Researcher: What is the starting design, and how does it sit? The target is coatomer subunit epsilon from Endopterygota, possibly just one domain, and the binder is an 83-residue minibinder.

Target sequence: MGGEKLQDAYYIYQELVDKYGSTPLLLNGQAVTFMGQGKYEEAEAALQEAIDKDAKYPDTLVNMIWLNRHLGKSEIANRYLSQLRDTHSEHPYIKELDQKLDEFRHICKQYLPSRQTIEE

Starting binder: SNSIFLLFLMAFLDEVKEALKEEAKEEGIDPEEIPAILDIFDAVAEEIVDEAERSGIDSFADFLEFVDKVIDVFKPILKRLRR

The two are predicted to dock like this:
């Protein structure tokens, strides 16, 4: 069922690209569609073209983080995360999600069973 | 359509899973127990994604509400693992 919606999205983005050109907005839409379809090589190509057009476009940086984490390339994903922090520190991904991840890590430290509980 | 924000939620859940794995290792949890903890995470994450699909996730604000739900759902689960 999700595959049919992703196929429709693929054609819609292609029609928009035909009409308006390969803008960073449209390239990122195509990349998300490809990632949803499991077509990670195609997603990377679209994101690279988006970088070529605007290396600091925030959606591109976010999508590169997701893509590289899915591919197990954490070092590369962390470079894009650092770039997003440096250029778009107020981006919701940085302000809201990063804070929630920190909150989750704090909860883990507080509640996971630990051999390092020294203070009694 | 749900598509882009649902993908953001799924990607956030992947980041939470990696954080959980890293923190479990840092807290010294037996490596043989970590897969079971991650299986619990996967089952709960699937339920969160299913709920997002059913209720609709059509805006960034909707997405942030589900991000909050991830924390709210996992906190009591982690407390139970402690004891």

Modeller: Every structure and outcome here is computed rather than measured, with each effect reflecting how a prediction rates the interface. The binder lays helices 1 and 3 against a mostly helical surface. Helix 1 runs from target W66, past L97, L101 and F104, to salt bridges with R105 and K109. Helix 3 lies alongside, from target P92 to Y111, and binder I29 meets the target loop at L112 and P113.

Researcher: With A11I and I29Y together, would you call the result a stronger or weaker binder?

Modeller: Stronger, in the prediction. In helix 1, A11 rests against target W66, whereas the larger I11 reaches target L81. Loop residue Y29 keeps the contacts with target L112 and P113, adds R115 and hydrogen-bonds to the P113 backbone. Binder D14 also gains a salt bridge to target R69 as E15 loses its own. Either replacement could be responsible, and both enter the current lead.

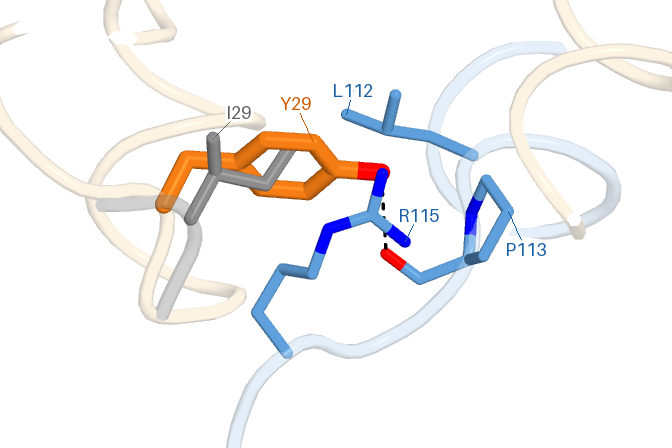
I29Y beside target L112, P113 and R115, with the old binder laid onto the new pose, the old side chain gray, the new one orange and target residues blue. Throughout, dashed lines are the polar contacts of just the one model drawn; a bond that most other predictions lack is treated as absent in the text.

Researcher: True or false: with D14E, the binder no longer binds as well as the current lead.

Modeller: True, it is predicted to bind less well. D14, in helix 1, pairs with target R69. Glutamate keeps the charge and adds a carbon, which may suit that spacing poorly, but this variant cannot be placed reliably enough to tell. D14 stays.

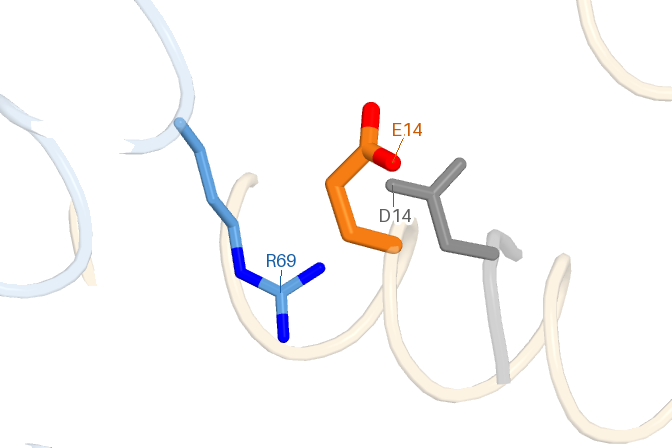
D14E with target R69.

Researcher: Does E27Y do anything to binding at all?

Modeller: Yes, it weakens predicted binding. E27, at the end of helix 1, forms backbone hydrogen bonds with target R115 and Q116. Tyrosine instead leans on target K109 and P113, while binder E23 loses its salt bridge to K109 and Y29 its hydrogen bond to P113. The ring may crowd this polar arrangement, so E27 remains.

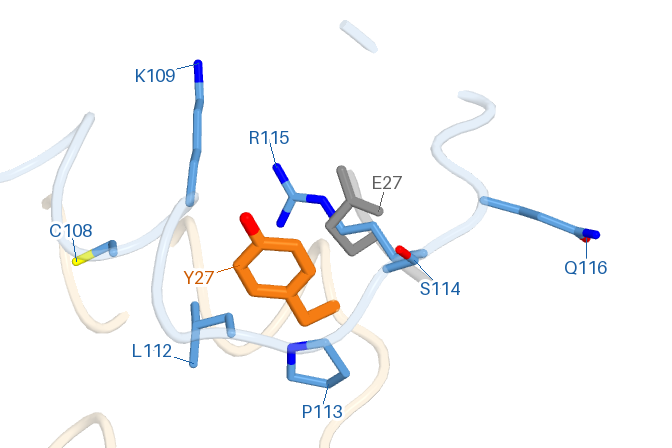
E27Y among target K109, P113, R115 and Q116.

Researcher: Would leaving L20M off the panel mean missing a better binder?

Modeller: No, modelled binding declines. L20, in helix 1, only grazes target F104 and C108, and the longer methionine contacts both more fully. However, the salt bridge from binder E23 to target K109 disappears, as does the backbone bond from binder E27 to target Q116. Those losses may outweigh the closer fit, and leucine stays.

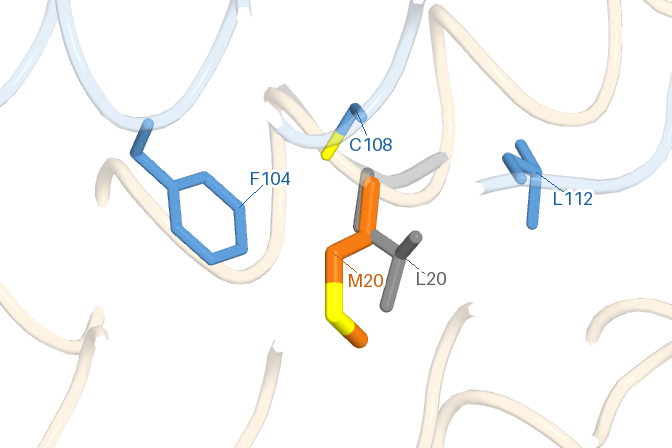
L20M near target F104, C108 and L112.

Researcher: Could S3E give the binder a tighter hold on the target?

Modeller: Yes, a tighter predicted hold. S3, at the start of helix 1, lies against target W66, which glutamate only brushes, so that contact doesn't explain the gain. Nearby, binder I4 picks up target Y93, and F8 picks up target V62 and L84. The helix may seat better, since an acid generally suits a helix's amino end. E3 joins the current lead.

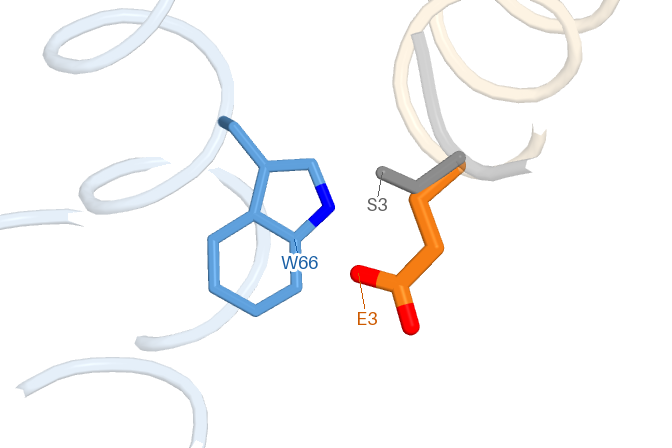
S3E beside target W66.

Researcher: True or false: E27A strengthens binding to the target.

Modeller: False; computed binding is essentially unchanged. The backbone bond from E27 to target R115 gives way to faint alanine contacts with target L112 and P113. Binder Y29 again loses its hydrogen bond to P113, so that loss alone is unlikely to explain the tyrosine result. Position 27 seems to tolerate a small side chain, but the current lead keeps E27.

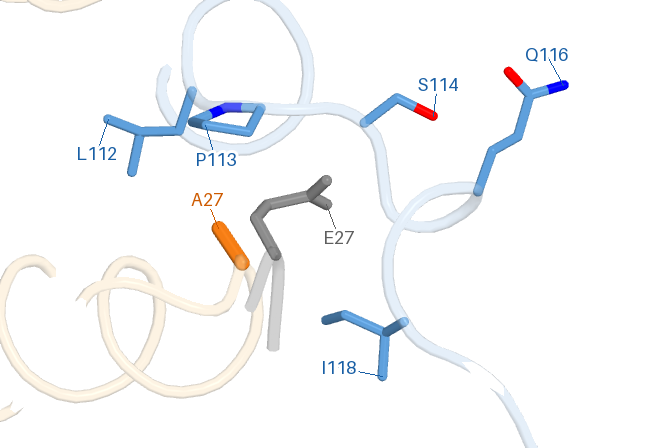
E27A near target L112, P113, S114 and Q116.

Researcher: Would E15F make a stronger or weaker binder?

Modeller: Much weaker, by prediction. In the current lead, E15 in helix 1 forms a salt bridge with target R85 and lies against L101. Phenylalanine keeps L101 and adds target L81 but cannot pair with the arginine. Binder I4 and F5 also lose target Y93. Extra hydrophobic contact apparently cannot replace the charge pair, so E15 stays.

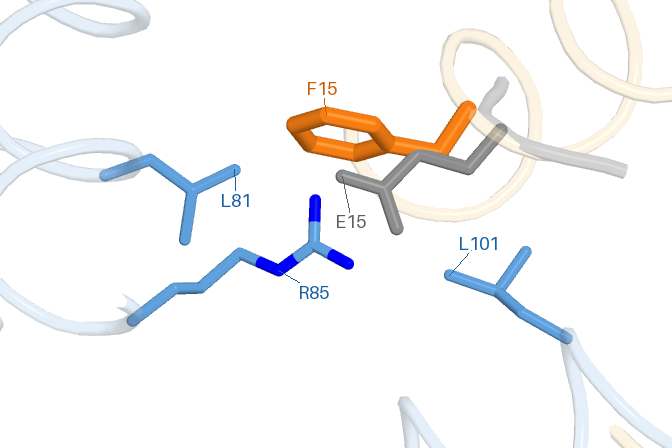
E15F among target L81, R85 and L101.

Researcher: True or false: with L64F and D68F, the binder falls behind the current lead.

Modeller: True, it is expected to bind far less well. In helix 3, L64 touches target E96 and D68 pairs with target K100. Aromatic rings would remove that salt bridge and put bulk against a charged surface. That is only a plausible cause, because the new pose is uncertain and the replacements come together. Neither is kept.

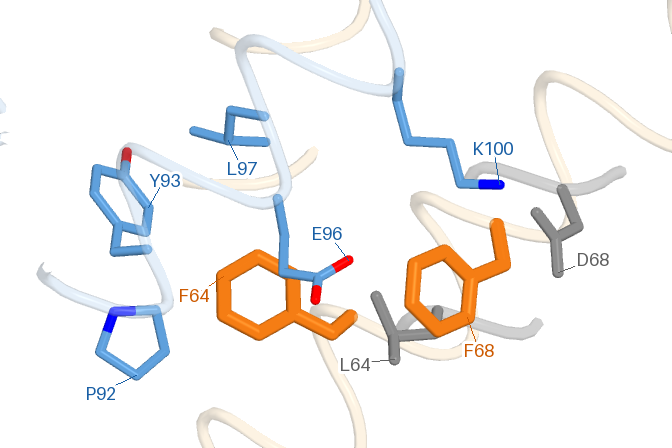
L64F and D68F with target P92, Y93, E96, L97 and K100.

Researcher: Does E15R affect binding?

Modeller: Yes, it greatly weakens modelled binding. Arginine still touches target L101, but puts a positive charge beside target R85, where glutamate makes a salt bridge. Both phenylalanine and arginine preserve the L101 contact and fare badly, which suggests that the negative charge is what counts. E15 is retained.

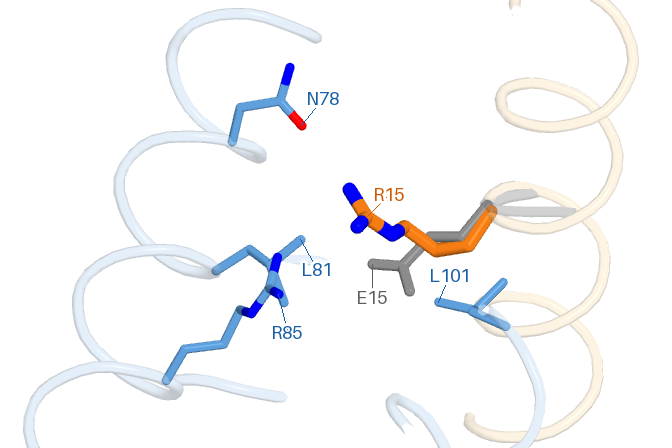
E15R near target L81, R85 and L101, with the old binder laid onto the new pose.

Researcher: If I skip L7M, do I miss a better binder?

Modeller: Yes, it is predicted to bind better. L7, in helix 1, sits against target I65 and W66. Methionine keeps both and extends to target R69, probably helped by its flexible, unbranched chain. Binder I4 gains target W66, although F8 loses target L84. M7 goes into the current lead.

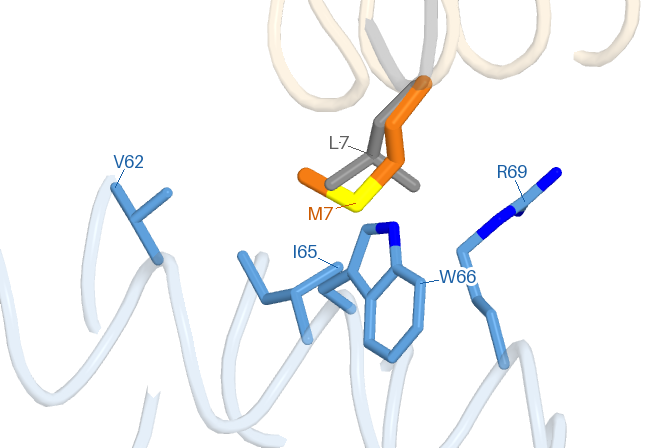
L7M against target V62, I65, W66 and R69.

Researcher: Could F8H with Y29F tighten the hold?

Modeller: No, the predicted hold is far looser. F8, in helix 1, nestles among target V62, Y93 and L97, while the smaller, more polar histidine only skims that area. Binder I4 loses its contacts there too. F29 keeps the tyrosine's nonpolar contacts but lacks the hydroxyl, and the hydrogen bond to target P113 goes. That bond also vanishes harmlessly with E27A, so I suspect F8H, though this step cannot separate them. Neither carries forward.

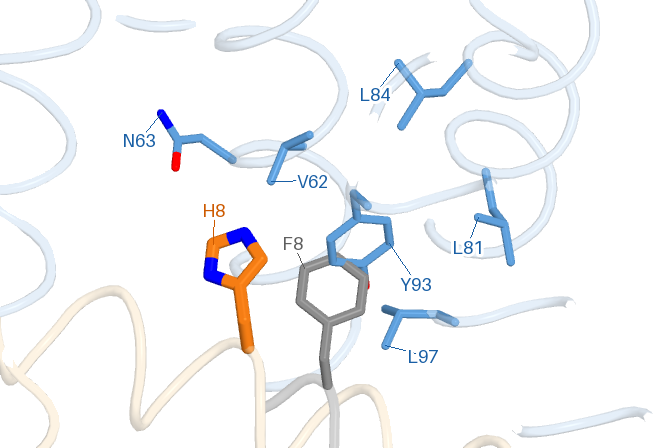
F8H among target V62, N63, Y93 and L97.

Researcher: True or false: V16A with R82V strengthens binding.

Modeller: False; predicted binding stays about the same. In helix 1, alanine touches target F104 as valine does. Near the binder's tail, V82 keeps target P113 but trades the arginine's Y111 contact and Q110 backbone bond for a backbone bond to target R115. The changes may each be minor or may cancel. The current lead is unchanged.

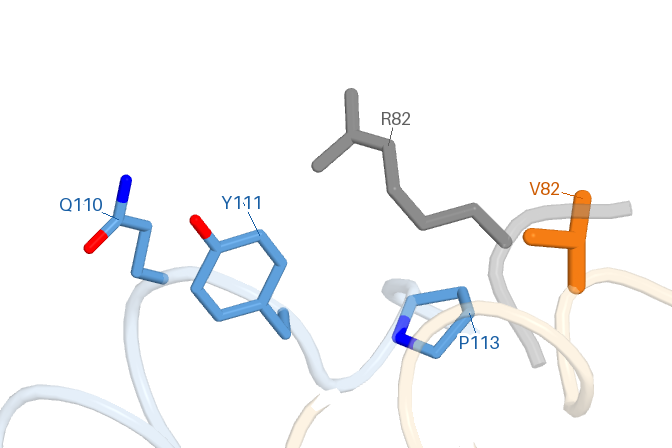
R82V near target Q110, Y111 and P113.

Researcher: Do L20Q and K75P together make a stronger or weaker binder?

Modeller: Far weaker, as modelled. Polar Q20 makes only glancing contact with target F104, which leucine rests against. P75 keeps the lysine's contacts with target I107 and Y111 and adds F104, but proline lacks the backbone hydrogen that helix 3 would normally use. Binder E23 also loses its salt bridge to target R105. Either replacement could do the harm, and both are discarded.

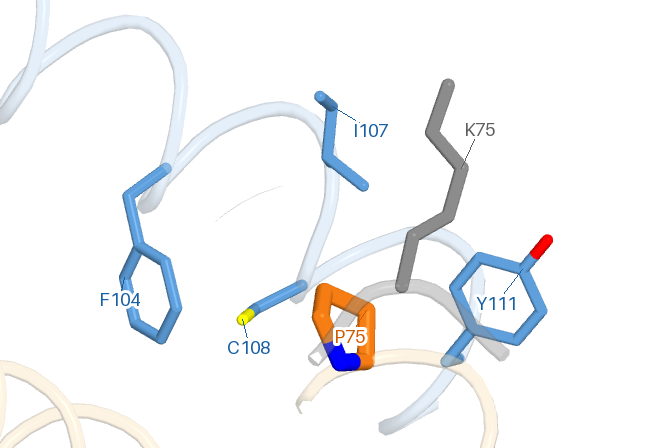
K75P beside target F104, I107, C108 and Y111.

Researcher: True or false: with F5W, E27F, I71A and F74I, the binder no longer matches the current lead.

Modeller: True, computed binding is much poorer. W5 keeps target Y93, but binder I4 and F8 lose it. F27 keeps its backbone bonds and leans on target K109, while binder E23 loses its salt bridge there, as with E27Y. In helix 3, A71 gives up target F104, whereas I74 meets it more fully than phenylalanine does. No single replacement can be blamed, and none is kept.

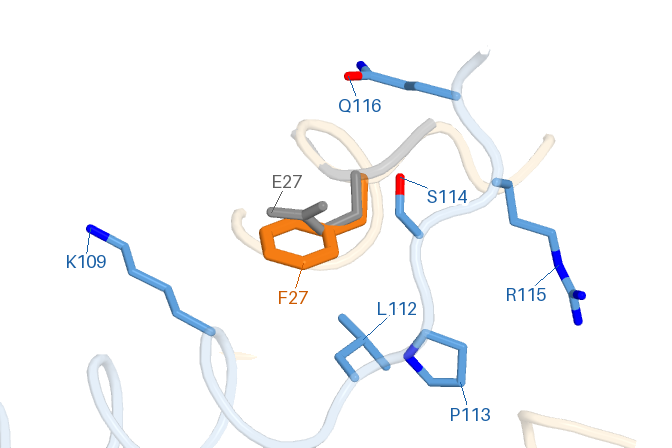
E27F among target K109, L112, S114, R115 and Q116.

Researcher: Does combining F5N, V16A, A19V and F66W do anything to binding?

Modeller: Yes, it strengthens predicted binding. In helix 1, N5 keeps contact with target Y93 and adds a hydrogen bond to it. A16 still touches target F104, and V19 offers more nonpolar surface than alanine to target F104 and R105. Binder position 66, in helix 3, has no consistent target contact with either ring. Binder I11 also gains target L81 and L97. The credit cannot be divided, and all four enter the current lead.

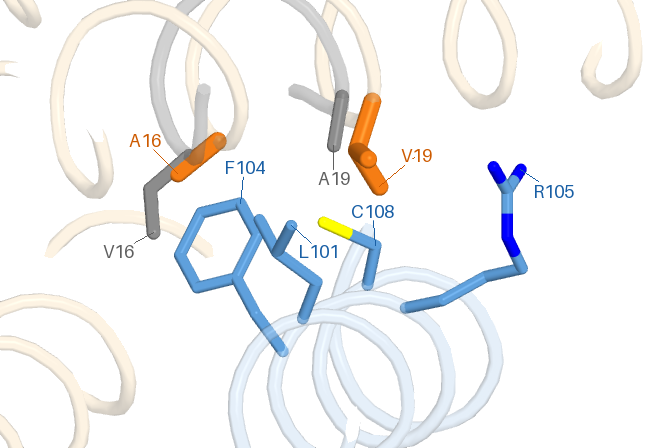
A19V and V16A near target L101, F104, R105 and C108.

Researcher: Would dropping the variant with M7F and I71Q cost me a better binder?

Modeller: No, predicted binding falls sharply. F7 keeps target I65 and W66 but exchanges R69 for V62, which binder I4 and F8 both lose, so the rigid ring may displace its neighbours. Q71 hydrogen-bonds to the target K100 backbone and keeps I107, but loses the isoleucine's packing against K100 and E103. Either could be responsible, and M7 and I71 stay.

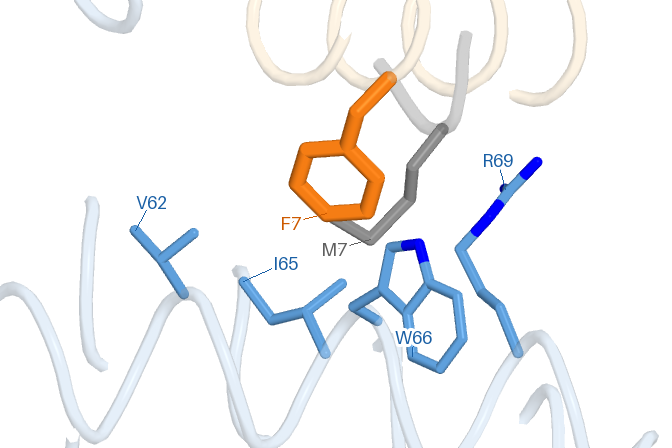
M7F against target V62, I65, W66 and R69.

Researcher: Could D68E give a tighter hold?

Modeller: No, the modelled hold stays similar. Either acid pairs with target K100 while sitting near the like charge of target E103. Binder L20 and I71 gain target F104 without evident benefit. This spot seems to accept both lengths, and D68 remains.

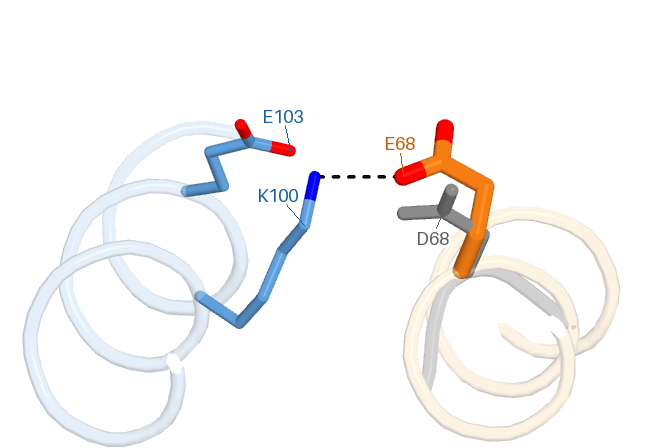
D68E with target K100 and E103.

Researcher: Which design comes out best overall?

Modeller: The one carrying S3E, F5N, L7M, A11I, V16A, A19V, I29Y and F66W. Its interface is modelled with confidence, and it is predicted to bind far better than the starting design.

Final binder: SNEINLMFLMIFLDEAKEVLKEEAKEEGYDPEEIPAILDIFDAVAEEIVDEAERSGIDSFADFLEWVDKVIDVFKPILKRLRR

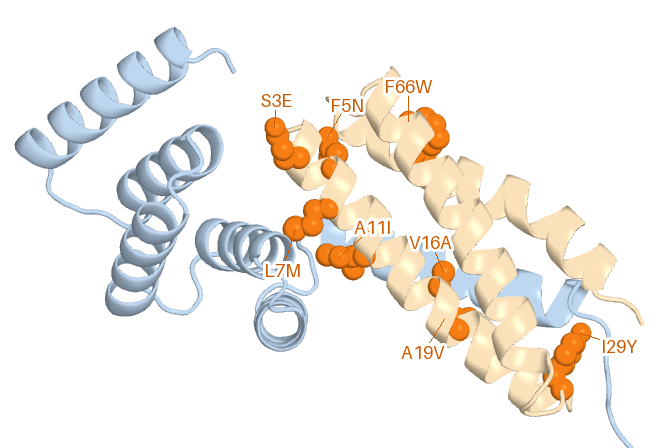
The whole final complex, with the target pale blue, the binder pale orange and side chains that differ from the start as orange spheres.

Researcher: What does this target want from a binder?

Modeller: The predictions favor a hydrophobic strip on helix 1, edged with acids. Binder I4 and F8 cover target V62 and Y93, flexible M7 spans target I65, W66 and R69, and I11 and F12 meet target L97. The best-supported charge is binder E15 facing target R85, with aspartate preferred at 14 for target R69. Binder E22, E23 and E26 face target R105 and K109, and D68 or E68 suits target K100.

Binder A16 and V19 meet target F104, Y29 rests on the target loop, and I71, F74 and L78 add nonpolar contact from helix 3, though their individual contributions are not isolated. Glutamate at 3 appears to help indirectly.

The predictions disfavor losing the acid at binder position 15, methionine at 20 and tyrosine at 27. Combinations that put polar residues at 8, 20 or 71, rings at 7, 64 or 68, or proline within helix 3 also fare badly, with the individual causes less certain. Added contact tends not to pay when an existing salt bridge is lost.